The surface this nanobody covers is mostly helical, with nonpolar and aromatic side chains bordered by charged ones. It belongs to a ribbon-helix-helix domain-containing protein from Alphaproteobacteria. All structures and effects on binding described here are computed predictions, not measurements.

Target sequence: MSRERKHSLAIAGHRTSVSLEEPFWAALKVIAAQERRTLAALVADVDSHRGEANLSSALRLHVLAHYQRLAGRG

Starting nanobody: QVQLQESGGGLVQPGGSLRLSCAASGSSISTLVLGWYRQAPGKQRELVAAIDFRRYTDYADSVKGRFTISRDNAKNTVYLQMNSLKPEDTAVYYCTALDLRKAAFYWGQGTQVTVSS

Folding the sequences together gives this model.
Amino acid sequence: MSRERKHSLAIAGHRTSVSLEEPFWAALKVIAAQERRTLAALVADVDSHRGEANLSSALRLHVLAHYQRLAGRG
Amino acid sequence: QVQLQESGGGLVQPGGSLRLSCAASGSSISTLVLGWYRQAPGKQRELVAAIDFRRYTDYADSVKGRFTISRDNAKNTVYLQMNSLKPEDTAVYYCTALDLRKAAFYWGQGTQVTVSS
Repeated sequence: MSRERKHSLAIAGHRTSVSLEEPFWAALKVIAAQERRTLAALVADVDSHRGEANLSSALRLHVLAHYQRLAGRG
Repeated sequence: QVQLQESGGGLVQPGGSLRLSCAASGSSISTLVLGWYRQAPGKQRELVAAIDFRRYTDYADSVKGRFTISRDNAKNTVYLQMNSLKPEDTAVYYCTALDLRKAAFYWGQGTQVTVSS
């Protein structure tokens, strides 16, 4: 089974394909719902703040950072 | 390292209900993000519902108001309550977990749900 899966989103009026592992994708959707915004808006925000870094990597880090803040410091 | 075992699938009439269970072993679910995916014949696998360790949730539009994901950390189990079932809900349902500390993820083997008159 592939570790990454393609996900299609409409971002800023055009379709974007993001490759991300399904459990990370699920977590990203929960974060978007928790923040009361669309997944597309959340992805666009992460994309706009990462510069030249790989979008998939930036999204994984966003998920990890989000939940590390909520769980406290390790 | 985490093993996931689904149960509760079966044959049910339209309008009926089922409750899927996913028992985890090898680690506590208390710090995991958990989810349910489904794959119908000839279709891509899709996320159905997800729940984090703070119990925030997200649902596919097609199941909102009918399905409820929940977690019982004491029993190390995640559930999917499926109400008002439709033939379109027929699929293999997979439990998933994301271990945030290890950045690792796990899949169950799947359980078949069939909604047919």

Residues are numbered sequentially along each chain, not by an antibody numbering scheme. In the starting model, the binder's CDR3 lies across target residues P23, F24, L64 and Y67 and reaches toward the target's N-terminus. CDR2 covers target K29, V30, Q34, Y67, L70 and A71, while V33 of CDR1 meets target A27 and Y67. The framework also takes part: binder R45 forms a salt bridge with target E22, and binder Y37 hydrogen bonds to that residue's backbone.

Each step alters the working design, meaning the best design so far, and is judged against it.

## Step 1: F105L

The F105L mutant should bind the target less avidly than the working design. Binder F105, in CDR3, rests against target R3, E21 and P23. With leucine there, the complex can no longer be modelled with confidence. Leucine is nonpolar but lacks a flat ring, a shape that often sits well against proline. F105 stays.

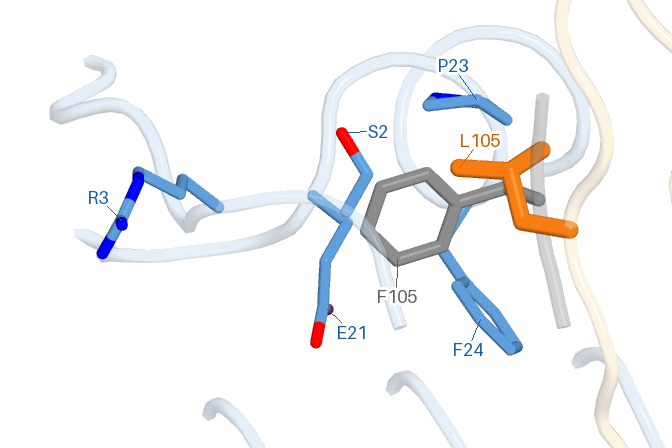
F105L beside target R3, E21 and P23, with the old side chain in gray, the new one in orange and target residues in blue. In every panel, a dashed line is a polar contact in that particular model; some don't hold up in repeat predictions, and the text doesn't count them.

## Step 2: F105Q

F105Q is likely a setback for binding. Glutamine could in principle hydrogen bond with target R3 or E21, but again no reliable pose emerges. Since a nonpolar and a polar replacement both fall short, the phenylalanine ring itself probably matters, and it is retained.

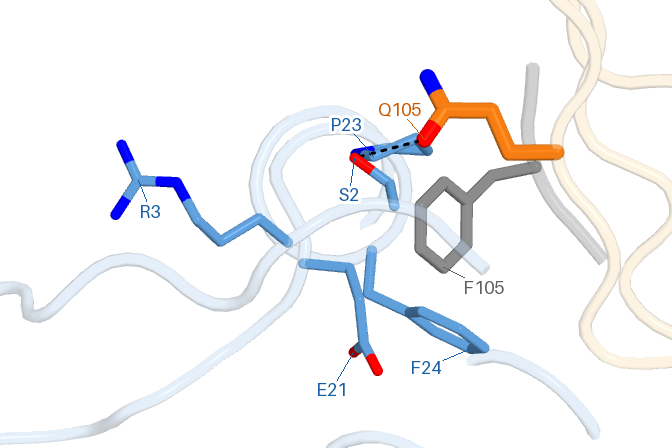
F105Q with target S2, R3, E21, P23 and F24.

## Step 3: L100Y and F105S

L100Y and F105S, applied together, are predicted to yield a much looser binder. Binder L100, in CDR3, lies against target L64 and Y67. The pair enlarges this side chain while removing the ring at 105, and the binder's placement becomes uncertain. Losing F105 fits the earlier results, but the share due to each change is unknown. Both are discarded.

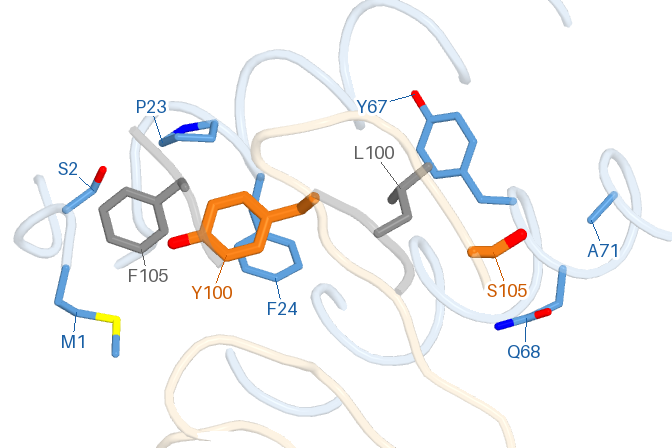
L100Y and F105S near target P23, F24 and Y67.

## Step 4: A104S

The A104S mutant should bind more avidly than the working design. Neither alanine nor serine at this CDR3 position makes steady contact with the target, so the contacts do not explain the gain. The added hydroxyl might influence the shape of the loop. S104 joins the working design.

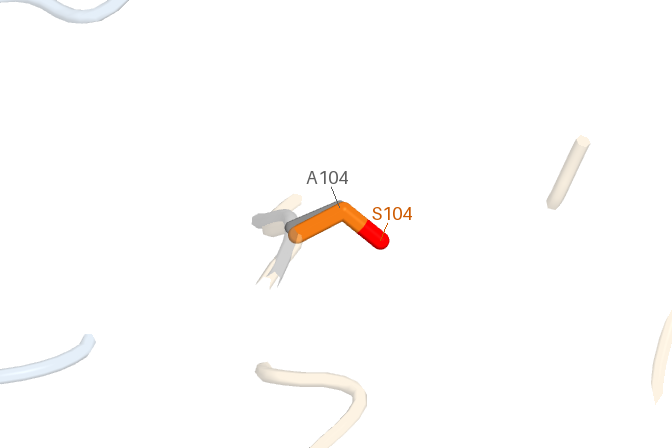
A104S, with no target residue close enough to be drawn.

## Step 5: L32D

L32D is likely a large improvement in binding. This CDR1 position has no lasting contact with the target before or after the change. Replacing a nonpolar side chain with a short, acidic one may alter how the loop presents neighboring binder V33, though that is conjecture. D32 is carried forward.

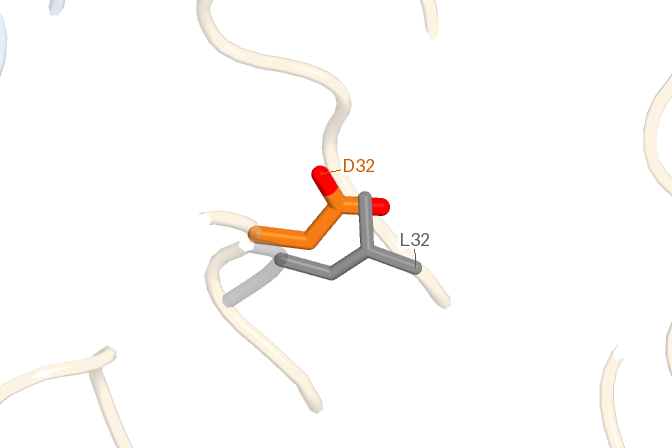
L32D, with no target residue near enough to appear.

## Step 6: L98F

L98F, applied to this binder, is expected to yield a much looser complex. Binder L98, in CDR3, nestles against target P23 and F24. Phenylalanine keeps these partners and also reaches target A27, and binder Q44 gains a hydrogen bond to target R5. However, binder A103 leaves target L64, and binder W107 no longer rests on target E22. The bulkier ring seems to displace its surroundings, so L98 stays.

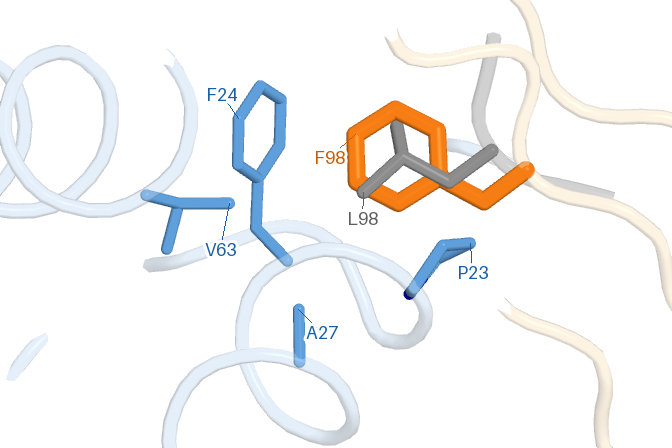
L98F with target P23, F24, A27 and V63.

## Step 7: F53R and L100M

The mutant carrying F53R and L100M should bind less avidly than the working design. Binder F53, in CDR2, covers target Y67, L70 and A71, whereas arginine finds no steady partner. Binder L100 by now touches only target Y67, and methionine extends this to V63 and L64. The loss of the ring from a largely nonpolar patch plausibly outweighs that wider reach, but the effects are not separated. Neither change is kept.

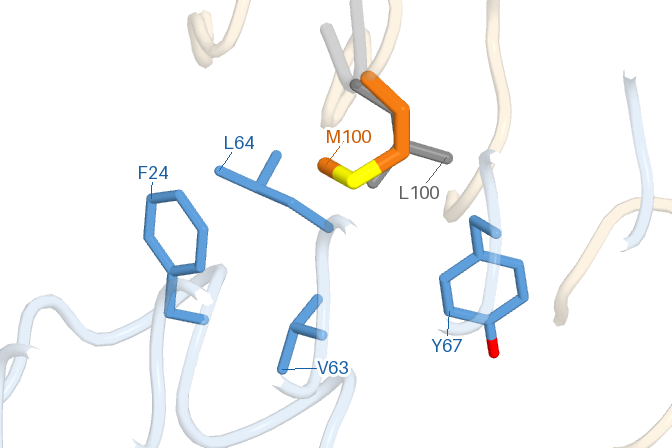
L100M with target F24, V63, L64 and Y67.

## Step 8: F53M and Y56T

F53M with Y56T is likely a large setback for binding. Methionine at 53 holds on to target Y67 but gives up L70 and A71. Also in CDR2, binder Y56 leans on target Q34, and threonine touches both Q34 and V30. Elsewhere, binder L47 gains target K29 while binder A103 loses target L64. Poorer coverage at 53 is a possible cause, though either change may contribute. The pair is dropped.

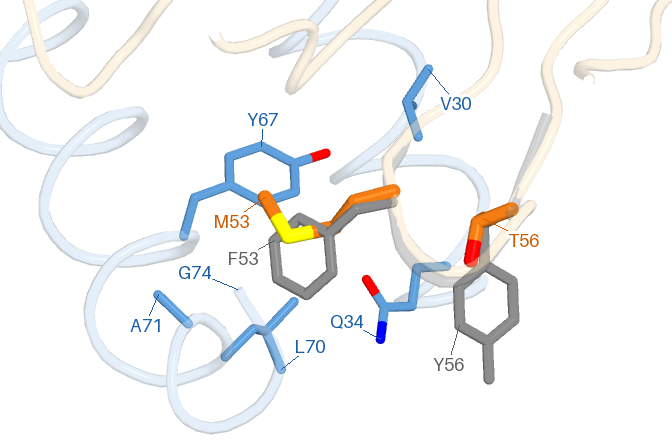
F53M and Y56T with target V30, Q34, Y67, L70 and A71.

## Step 9: A103Y

A103Y is predicted to yield a looser binder. Binder A103, in CDR3, touches target L64, and the much larger tyrosine meets the same residue without finding another partner. The contacts offer no clear reason for the decline, although the ring may be awkward to accommodate. A103 remains.

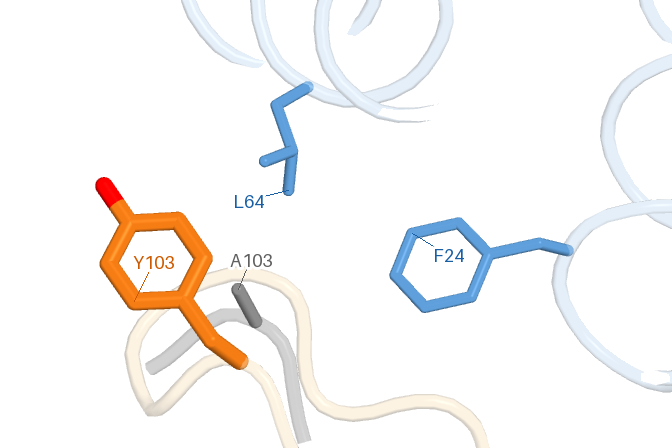
A103Y with target F24 and L64.

## Step 10: Y56S

The Y56S mutant should bind about as well as the working design. Serine still touches target Q34, and binder Q44 picks up a hydrogen bond to target R5. Because so small a residue can stand in for tyrosine, the ring appears to contribute little. With no clear gain, the working design is unchanged.

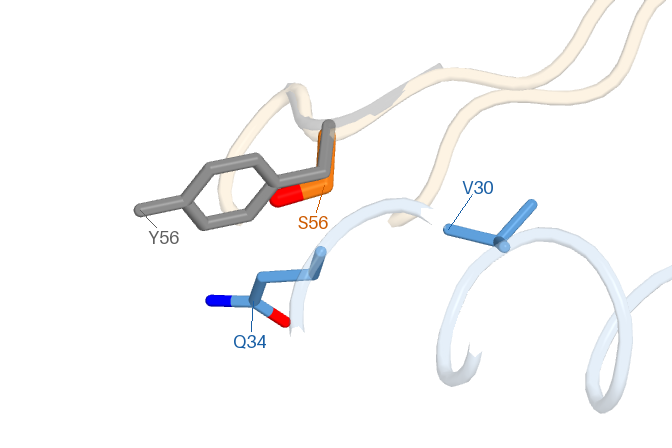
Y56S with target V30 and Q34.

## Step 11: Y56F

Y56F is likely a wash for binding. Phenylalanine rests on target Q34 as tyrosine does. The bond from binder Q44 to target R5 appears again, and binder R45 no longer sits close to the like charge of R5, without evident benefit. The tyrosine hydroxyl seems as dispensable as the ring, and the change is not adopted.

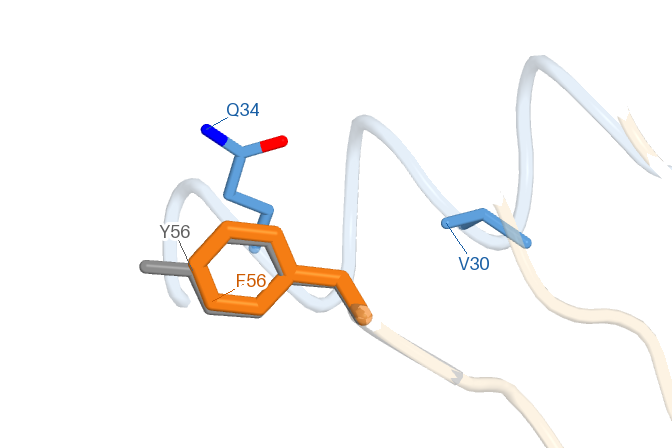
Y56F with target V30 and Q34.

## Step 12: L98Y

L98Y is expected to yield a far looser binder. The nanobody takes a different pose, in which residue 98 leaves target P23 and F24, lies against L61, H62 and A65, and hydrogen bonds to H62. Together with L98F, this suggests that the original site has too little room for an aromatic ring. Leucine is retained.

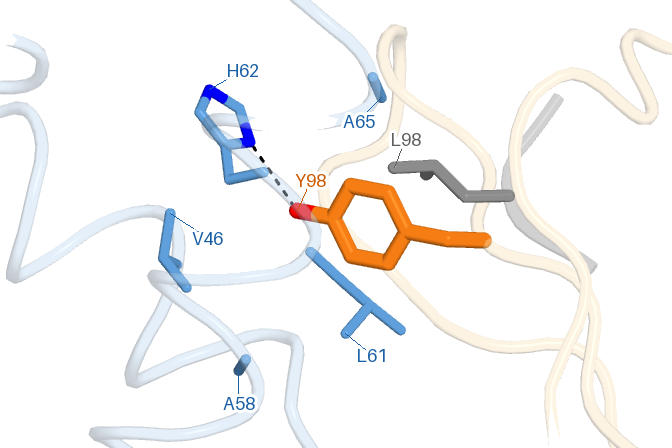
L98Y near target L61, H62 and A65, with the old binder laid onto the new pose.

## Step 13: Y56G and D58V

The mutant carrying Y56G and D58V should bind more avidly than the working design. Glycine only grazes target V30 and Q34, while valine, also in CDR2, takes over aspartate's contacts with target K29 and V30. Valine may be a better match for V30 and the hydrocarbon stem of K29, and glycine may let the loop adjust. Neither is tested alone, so the gain belongs to the pair. Both enter the working design.

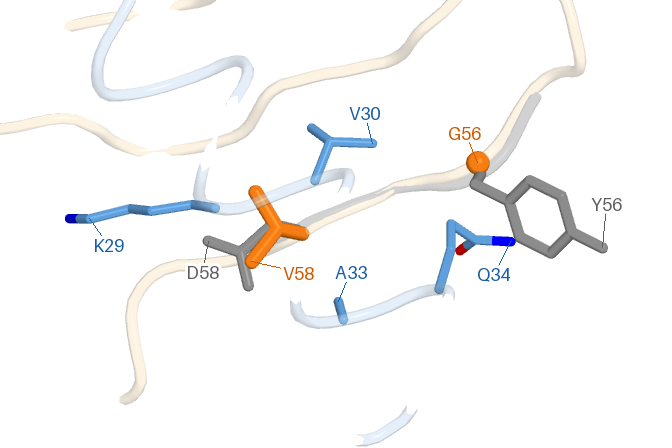
Y56G and D58V with target K29, V30, A33 and Q34.

## Step 14: F53L and R54N

F53L with R54N is likely a major setback for binding. Leucine at 53 keeps no steady hold on target Y67, L70 or A71. Binder R54, next to it in CDR2, lies against target L70 and at this stage hydrogen bonds to its backbone, whereas asparagine merely brushes it. Binder L100 gains target F24, V63 and L64 as binder A103 loses L64. That shift apparently cannot make up for the weakened CDR2 contacts, and both changes are discarded.

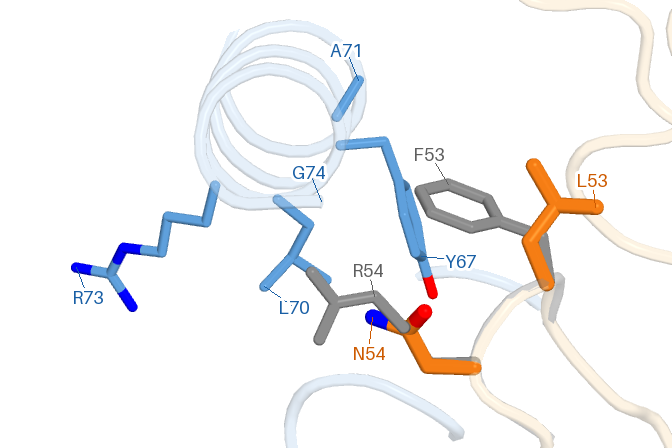
F53L and R54N with target Y67, L70, A71, R73 and G74.

## Step 15: R54L

R54L is predicted to yield a binder equivalent to the working design. Leucine cannot reproduce the hydrogen bond to the backbone of target L70, but it still lies against that residue. Nonpolar contact therefore seems sufficient here, without the charge or the bond. Since nothing is gained, R54 stays.

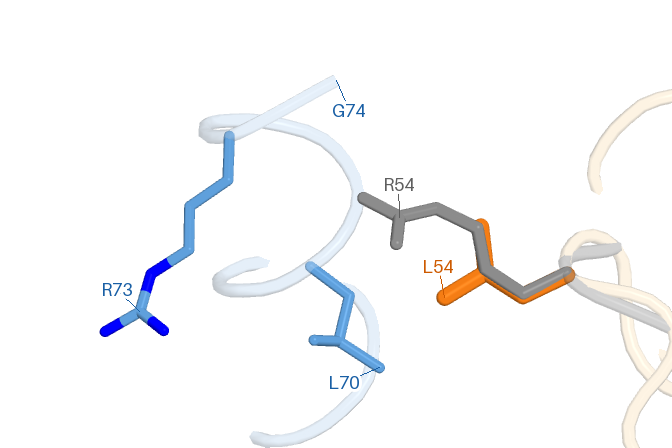
R54L with target L70, R73 and G74.

## Step 16: R54I

The R54I mutant should bind much as the working design does. Isoleucine likewise gives up the hydrogen bond and keeps the contact with target L70. This tolerance hints that F53L accounts for much of the loss in step 14, although the short, polar asparagine may also have cost something. The working design keeps R54.

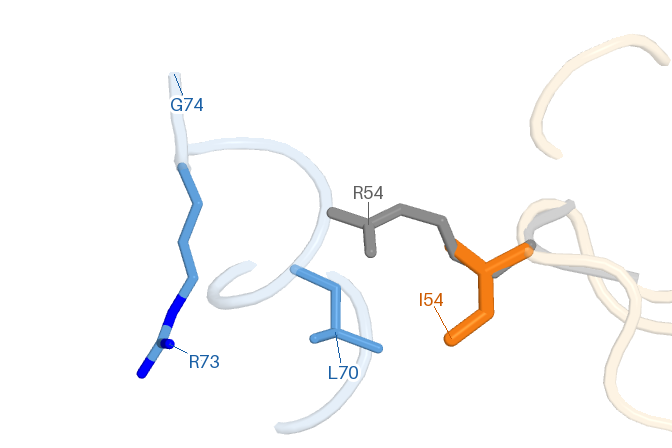
R54I with target L70, R73 and G74.

## Step 17: V33S

V33S is likely a large setback for binding. Binder V33, in CDR1, sits against target A27 and Y67, and serine keeps steady contact with neither. As in step 14, binder L100 spreads onto target F24, V63 and L64 while binder A103 leaves L64. Serine is probably too small and polar to fill this site, so V33 is kept.

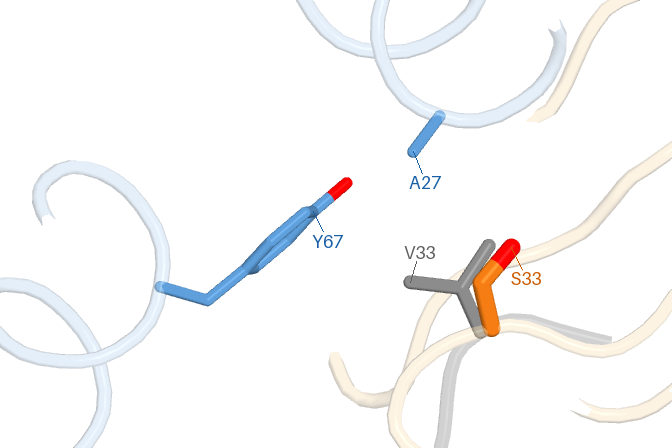
V33S with target A27 and Y67.

## The resulting design

The best design overall comes from step 13 and carries L32D, Y56G, D58V and A104S. Its interface is modelled with confidence, and it is predicted to bind far better than the starting nanobody.

Final sequence: QVQLQESGGGLVQPGGSLRLSCAASGSSISTDVLGWYRQAPGKQRELVAAIDFRRGTVYADSVKGRFTISRDNAKNTVYLQMNSLKPEDTAVYYCTALDLRKASFYWGQGTQVTVSS

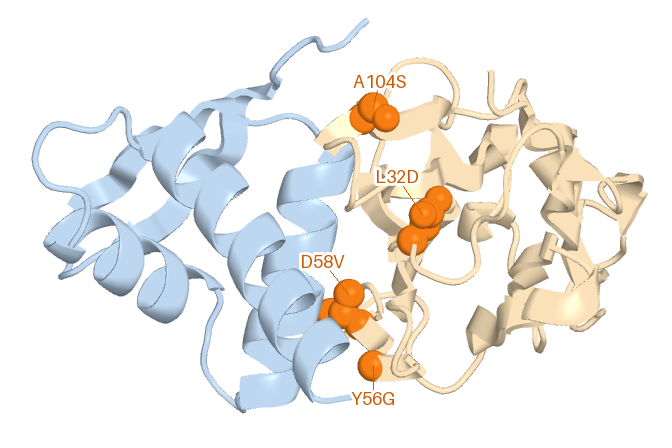
The whole final complex, with the target in pale blue, the binder in pale orange and the side chains that differ from the start as orange spheres.

## What this target wants from a binder

The predictions favor closely fitted nonpolar side chains over the target's helices. Binder position 33 suits valine, against target A27 and Y67. Position 98 suits leucine, against target P23 and F24, and position 105 suits phenylalanine, against target E21 and P23. Phenylalanine also appears preferred at 53, over target Y67, L70 and A71, although every replacement there comes with a second change. Binder L100 on target Y67 and a small A103 on target L64 complete this surface.

Polar contacts accompany the packing, though none of these is tested directly: binder Y37 and R45 engage target E22, binder Q44 bonds to target R5, and binder D52 bonds to target Y67.

There is more freedom at binder 54, where arginine, leucine and isoleucine all serve against target L70, and at 56, which needs no ring. The predictions favor G56 paired with V58, along with D32 and S104, which help without steadily touching the target. They disfavor aromatic rings at 98, tyrosine at 103, serine at 33, and giving up the phenylalanine at 105 or, probably, at 53.